How can a nanobody grip a surface where greasy methionine, leucine and tyrosine side chains lie among charged groups and exposed backbone? Burying the greasy parts is generally favorable, but each polar group stripped of water needs a new partner. This is the problem posed by the target, a DUF3224 domain-containing protein from Pseudomonadota.

Target sequence: MQNTATGTFDVKLTPIGSDDGPIGGMSIDKTFRGDLQGTSAGQMLAFRSGVEGSAGYVAMERVTATLGGKQGSFILQHSGLMDKGTPSLTVVVVPDSASDGLTGLTGTMTIDALQDRHDYVFRYKL

Starting nanobody: EVQLLESGGGEVQPGGSLRLSCAASGFSVSGSFLSWYRQAPGKQREWVSTIIFFGLKQYAESVKGRFTISRDNAKNTLYLQMSSLRAEDTAVYYCAKVNPGSLLNFRSPSNVEYWGQGTLVTVKP

Backbone model:
Amino acid sequence: MQNTATGTFDVKLTPIGSDDGPIGGMSIDKTFRGDLQGTSAGQMLAFRSGVEGSAGYVAMERVTATLGGKQGSFILQHSGLMDKGTPSLTVVVVPDSASDGLTGLTGTMTIDALQDRHDYVFRYKL
Amino acid sequence: EVQLLESGGGEVQPGGSLRLSCAASGFSVSGSFLSWYRQAPGKQREWVSTIIFFGLKQYAESVKGRFTISRDNAKNTLYLQMSSLRAEDTAVYYCAKVNPGSLLNFRSPSNVEYWGQGTLVTVKP
């Protein structure tokens, strides 16, 4: 039962706390459109070095959405690195985090930030 | 030496489109936090849009859905595609490089490391 959901999202990142340490926090708010329809809220921790294009982040976000005609929520975990401009990114559903109609959901998401939008491809089993 | 040189401003009818360009030198636009700001006559300089790590794009609420920030790494150039322009969009537009150590407050003009000279956009009444 491997399924694929595609679409776009908008994201708002808002700093949390003071800007006086090397590791920064941001809140995440997304609106998902397309096959996954809903919103998410979460938090990000990030670090940017003095080397151009070298940075890393981790994040967790709770998605509340309709997927495949079913309504529920689940947690996405992000781990991202950029090494002098070369990105690597992993986005996965946290095991057993899904609720309601999405109970048992597993999957991974890829994100492609094109010039004019943010595209996702969510590969999942339900 | 870091330089940011804006171009593409001009007069446009309401509902029209313009593309602003910002040619960068002295650093790579790839992986940099780059922003557009604007300043209307008699107003404070306000944030318009930022492109941050992984190519994520942020927009001021007033321009969301109408403006698109982008970059061309091969040309080392930042762009702002503006559409559905309104009289309220009339301003001098500035390209900006955000301080590489200033992750949290990328929207604040106090965290801008380098400013361009600006390019005027006028939306006719």

All structures and binding effects here are model predictions, so experiments might show something different. Numbering runs sequentially along each chain, with no antibody scheme. Each mutant is made from the template, the best design so far. Mutated residues always belong to the binder, and the residues they touch belong to the target.

What happens on changing Leu56 to Lys in CDR2, where the leucine rests against the target's His118?

Predicted affinity decreases. The mutant has no reliable modelled pose, so a poor fit for the new charge is only a guess.

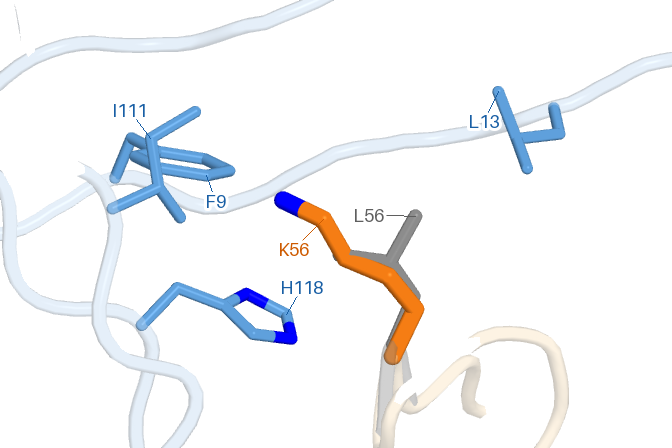
Leu56 to Lys, overlaid on the template's pose near target Phe9, Leu13, Ile111 and His118, with the old side chain gray, the new one orange and target residues blue. Throughout, dashed lines are the polar contacts of just the one model drawn; the description keeps to bonds found in a majority of the models.

What about Phe54 to Ser, replacing a CDR2 ring that lies against Tyr57, Gly80, Leu81, Met82 and Pro87?

This mutant is a poorer predicted binder. It cannot be placed with confidence, but serine is probably too small and polar for that largely hydrophobic patch.

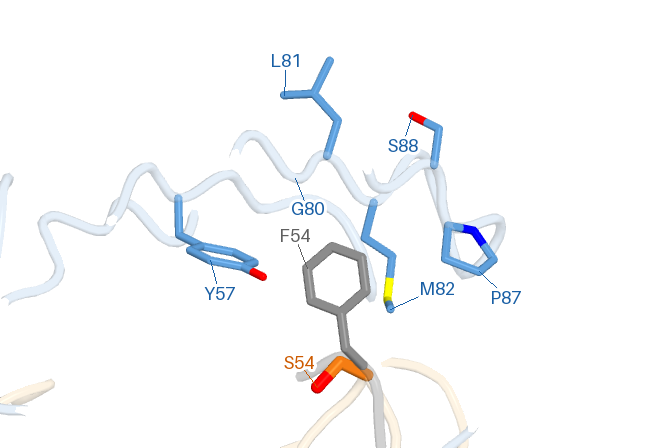
Phe54 to Ser, overlaid on the template's pose beside target Tyr57, Leu81, Met82 and Pro87.

In CDR1, Gly31 hydrogen-bonds to Arg48 through its backbone. What does Gly31 to Thr do?

Predicted affinity increases greatly, and this mutant becomes the template. Threonine contacts Glu52 and Gly53 and forms a backbone hydrogen bond with Gly53, while the binder's Asn99 gains a bond to Arg48. A closer fit against this target loop may explain the gain.

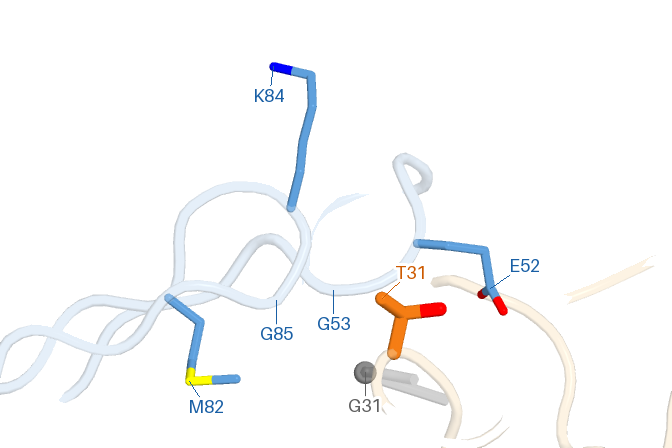
Gly31 to Thr near target Glu52, Gly53 and Met82.

Binder Phe54 covers the Tyr57 patch, while in CDR3 Pro100 touches Gly50 and Glu52 and Gly101 pairs backbones with Ser49. How do Phe54 to Val, Pro100 to Tyr and Gly101 to Trp fare together?

The mutant scores far below the template and has no dependable pose. Ring loss or crowding in CDR3 could be responsible.

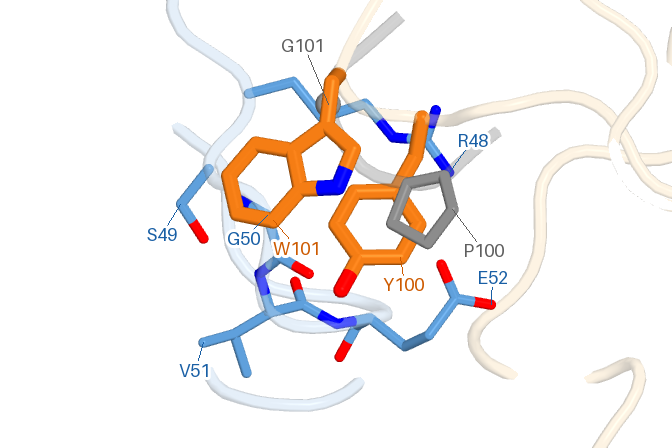
Gly101 to Trp and Pro100 to Tyr, overlaid on the template's pose along target Arg48 through Glu52.

What follows from Phe33 to Ile, Leu104 to Phe and Arg107 to Tyr? In CDR1, Phe33 leans on Arg48; in CDR3, Leu104 touches Pro15, Asp19, Gly24 and Met26, and Arg107 bonds to the Leu13 backbone.

Predicted affinity decreases sharply. With three mutations and an uncertain pose, the cause stays open.

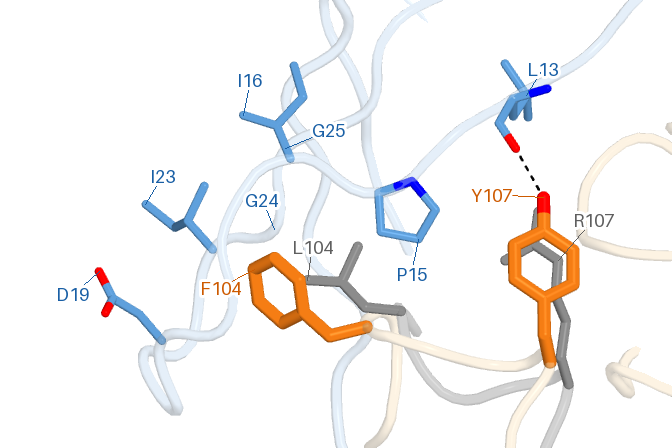
Leu104 to Phe and Arg107 to Tyr near target Leu13, Pro15, Asp19 and Gly24.

What if that same leucine changes alone, Leu104 to Asn?

The result is a far poorer predicted binder. Asparagine keeps Asp19 and Gly24 but loses Pro15 and Met26, suggesting that nonpolar contact matters here.

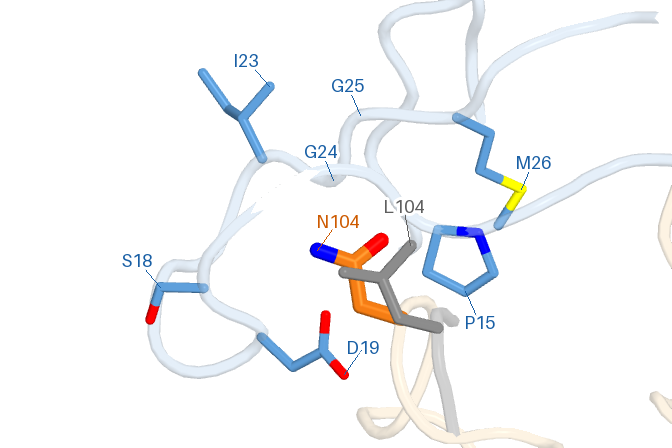
Leu104 to Asn among target Pro15, Asp19, Gly24 and Met26.

How does the template respond to Gln58 to Val, Val98 to Ser and Ser108 to Arg? In CDR2, Gln58 touches Leu13 and bonds to the backbones of Val11 and Leu13; in CDR3, Val98 grazes Arg48 and Ser108 has no steady partner.

The mutant scores above the template and replaces it. The pose shifts: Val58 nestles against Leu13, Thr14, Pro15 and Met26, Ser98 hydrogen-bonds to Arg48, and Arg108 just reaches Asp20. The binder's Trp47 and Ile52 gain contacts with Pro15 and Met26 respectively, though Thr31 loses its bond to Gly53. Broader hydrophobic packing may help, but no single mutation can be credited.

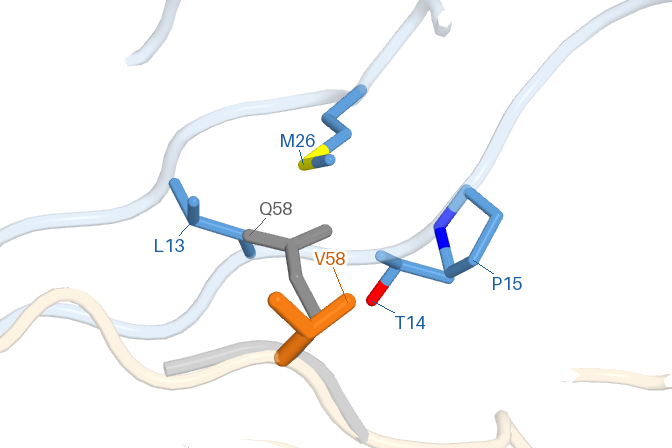
Gln58 to Val beside target Leu13, Thr14, Pro15 and Met26, with the old binder overlaid on the new pose.

In CDR3, Leu103 now only brushes Gly21 and Pro22. What comes of Leu103 to Phe?

Predicted affinity decreases. The ring reaches Gly24, Met26, Ala46 and Phe47, but binder Ile52 loses Met26, Leu56 loses Met44, and Lys57 loses a salt bridge to Asp116. The local gain seems to come at CDR2's expense.

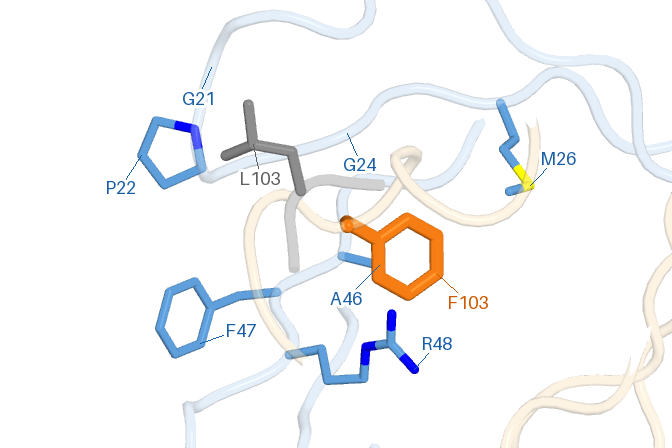
Leu103 to Phe near target Gly24, Met26, Ala46 and Phe47.

What about Phe54 to Arg, Gly101 to Gln and Asn105 to Lys? Phe54 still covers its patch, Gly101 pairs with Ser49, and CDR3's Asn105 skims Asp19 and Asp20.

This is a much poorer predicted binder. Arg54 leaves the patch for Ile111 and Ala113, Gln101 loses the Ser49 bond, and Lys105 stays peripheral. The first two changes look the likeliest causes.

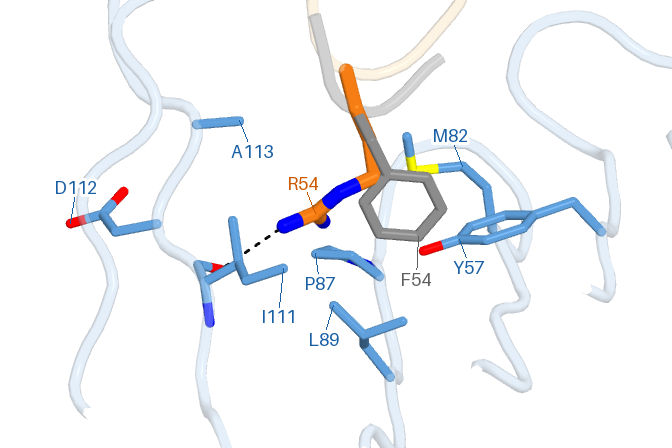
Phe54 to Arg near target Tyr57, Met82, Pro87, Ile111 and Ala113.

Ser102 in CDR3 scarcely meets Arg48. What is the effect of Ser102 to Gly?

The mutant scores below the template, despite a new backbone hydrogen bond with Arg48. The contacts do not explain this; added loop flexibility is one possibility.

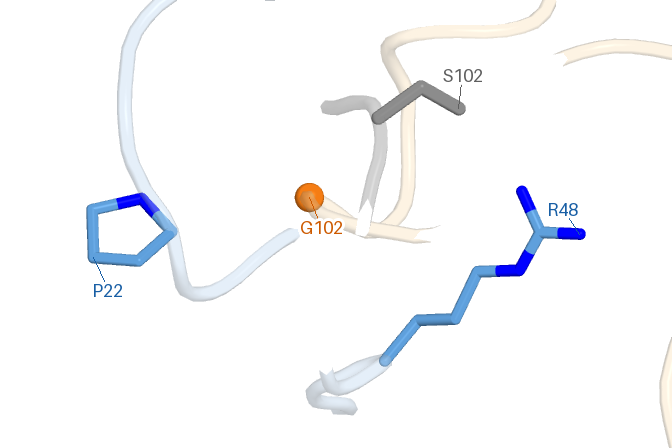
Ser102 to Gly near target Pro22 and Arg48, with the old binder overlaid on the new pose.

How do Phe54 to Ile, Pro100 to Trp and Leu104 to Tyr combine? The old residues cover, respectively, the Tyr57 patch, Gly50 with Glu52, and Gly24 with Met26.

Predicted affinity decreases steeply, and no trustworthy pose emerges. The replacements are all largely hydrophobic, so shape probably matters too.

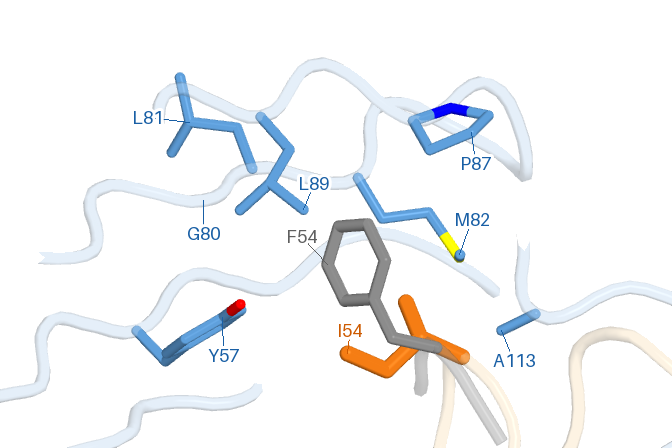
Phe54 to Ile beside target Tyr57, Leu81, Met82 and Pro87.

How does Leu104 to Asn fare on the present template, where the leucine touches Gly24 and Met26?

It again gives a poorer predicted binder, though by a smaller margin. Asparagine trades both contacts for Asp19, and binder Lys57 loses its salt bridge. Leucine probably suits the nonpolar methionine better.

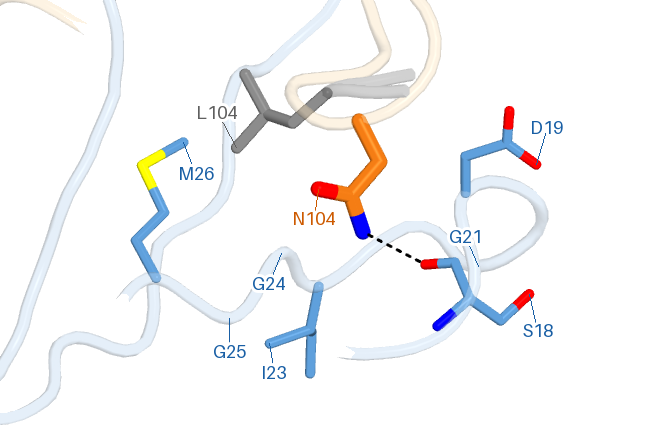
Leu104 to Asn near target Asp19, Gly24 and Met26.

Phe33 and Ser98 both engage Arg48, while Asn105 grazes Asp19 and Asp20. What do Phe33 to Tyr, Ser98 to Pro and Asn105 to Leu bring?

Together they score below the template. Tyr33 keeps the Arg48 contact and Leu105 remains marginal, but Pro98 loses its hydrogen bond, as does binder Gly101. Proline may distort CDR3.

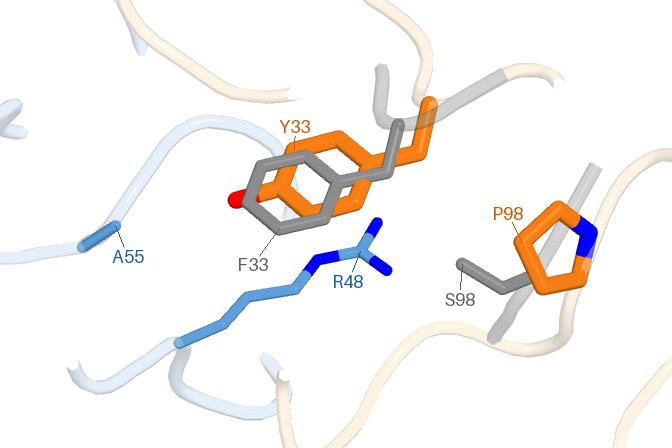
Phe33 to Tyr and Ser98 to Pro beside target Arg48 and Ala55.

What does Ile51 to Arg do, at a CDR2 position in faint contact with Asp116?

Predicted affinity decreases even though arginine forms a salt bridge with Asp116. The contacts leave this unexplained, but isoleucine may support the nanobody's own fold.

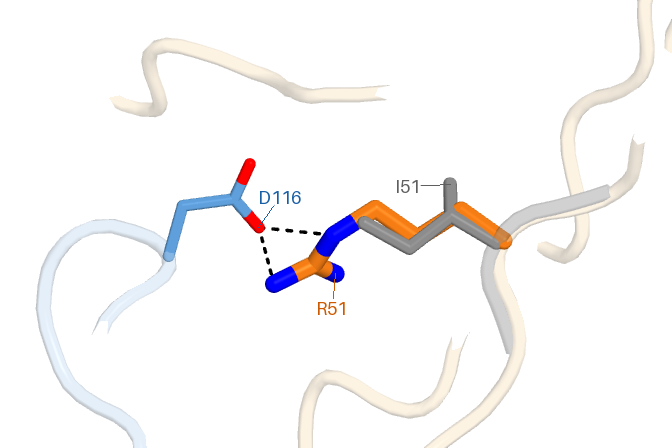
Ile51 to Arg beside target Asp116.

And Ile51 to Asn with Tyr59 to Trp and Asn105 to Tyr? Ile51 and Asn105 only brush their aspartates, while CDR2's Tyr59 rests on Lys12 and pairs backbones with Leu13.

The mutant scores far below the template. Tyr105 gains contacts with Asp19 and Asp20, but Trp59 loses the Leu13 bond. Disturbing CDR2 plausibly outweighs the gain.

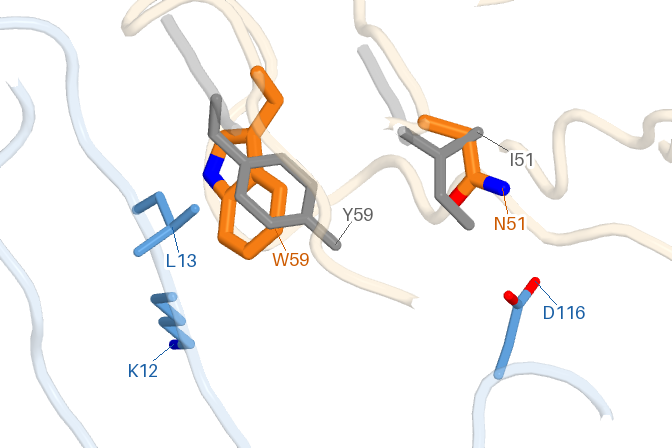
Tyr59 to Trp and Ile51 to Asn near target Lys12, Leu13 and Asp116.

What happens with Thr31 to Lys, Leu104 to Asn and Asn105 to Gly? Thr31 now lightly touches Glu52, Gly53 and Gly85, Leu104 lies on Gly24 and Met26, and Asn105 skims Asp19 and Asp20.

Predicted affinity decreases. Lys31 forms no salt bridge, Gly105 has no steady partner, and Asn104 moves to Ser18 and Asp19. The loss fits the earlier Asn104 mutants, though it is not isolated here.

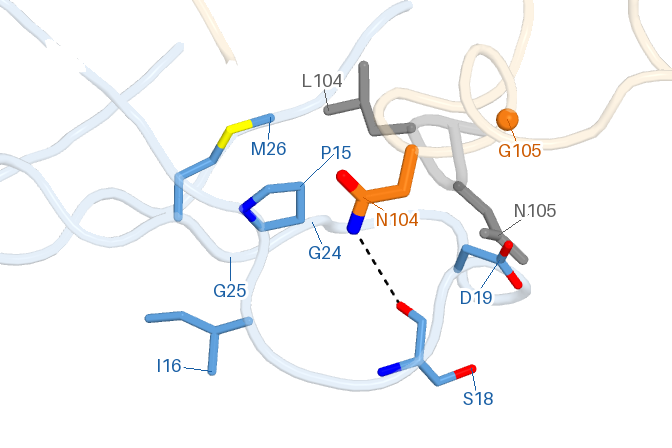
Leu104 to Asn and Asn105 to Gly near target Ser18, Asp19, Gly24 and Met26.

Phe33 leans on Arg48, Gly101 bonds to Ser49, and CDR3's Phe106 touches Met26. What results from Phe33 to Ser, Gly101 to His and Phe106 to Tyr?

The mutant is a far poorer predicted binder. Tyr106 retains Met26, but Ser33 hardly reaches Arg48 and His101 loses the backbone bond, so a looser hold on that target segment is a likely cause.

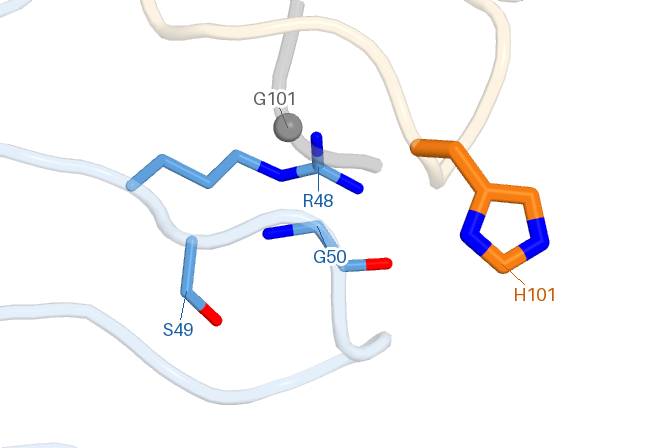
Gly101 to His beside target Arg48, Ser49 and Gly50.

Which design comes out best?

It carries Gly31 to Thr, Gln58 to Val, Val98 to Ser and Ser108 to Arg. Its predicted affinity is far above that of the start, and its interface is modelled with confidence.

Final nanobody: EVQLLESGGGEVQPGGSLRLSCAASGFSVSTSFLSWYRQAPGKQREWVSTIIFFGLKVYAESVKGRFTISRDNAKNTLYLQMSSLRAEDTAVYYCAKSNPGSLLNFRRPSNVEYWGQGTLVTVKP

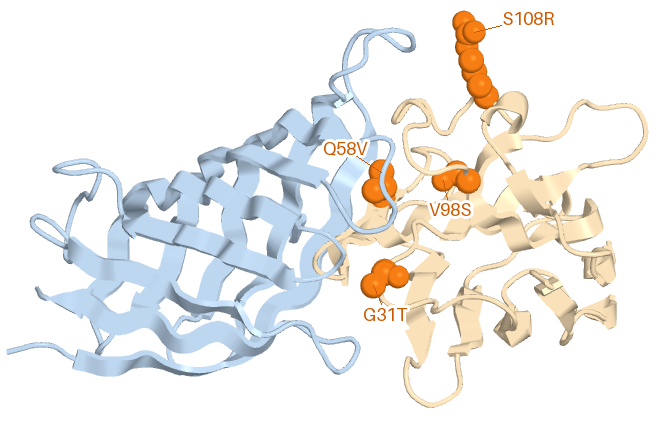
The final complex, with the target pale blue, the binder pale orange and side chains that differ from the start as orange spheres.

So what does this target want from a binder?

The predictions favor well-fitted hydrophobic side chains: binder Phe53 and Phe54 around target Tyr57, Leu56 and Val58 along the strand bearing target Leu13, and Leu104 and Phe106 on target Met26. Threonine is favored over glycine at binder position 31, although its contacts loosen in the final pose.

Polar partners surround this packing. Binder Lys57 and Tyr59 pair with the target's Leu13 backbone, Phe33 and Ser98 hold target Arg48, and the small Gly101 bonds to target Ser49. Binder Lys57, Lys64, Lys97 and Arg107 form salt bridges with target Asp116, Asp29, Glu52 and Asp19 respectively.

The predictions disfavor the polar or charged replacements tried at binder positions 51, 54, 56 and 104, phenylalanine at 103 and glycine at 102. Bulk at 100 and 101 also looks unfavorable, though it appears only in combinations. An added hydrogen bond or salt bridge does not by itself ensure higher predicted affinity.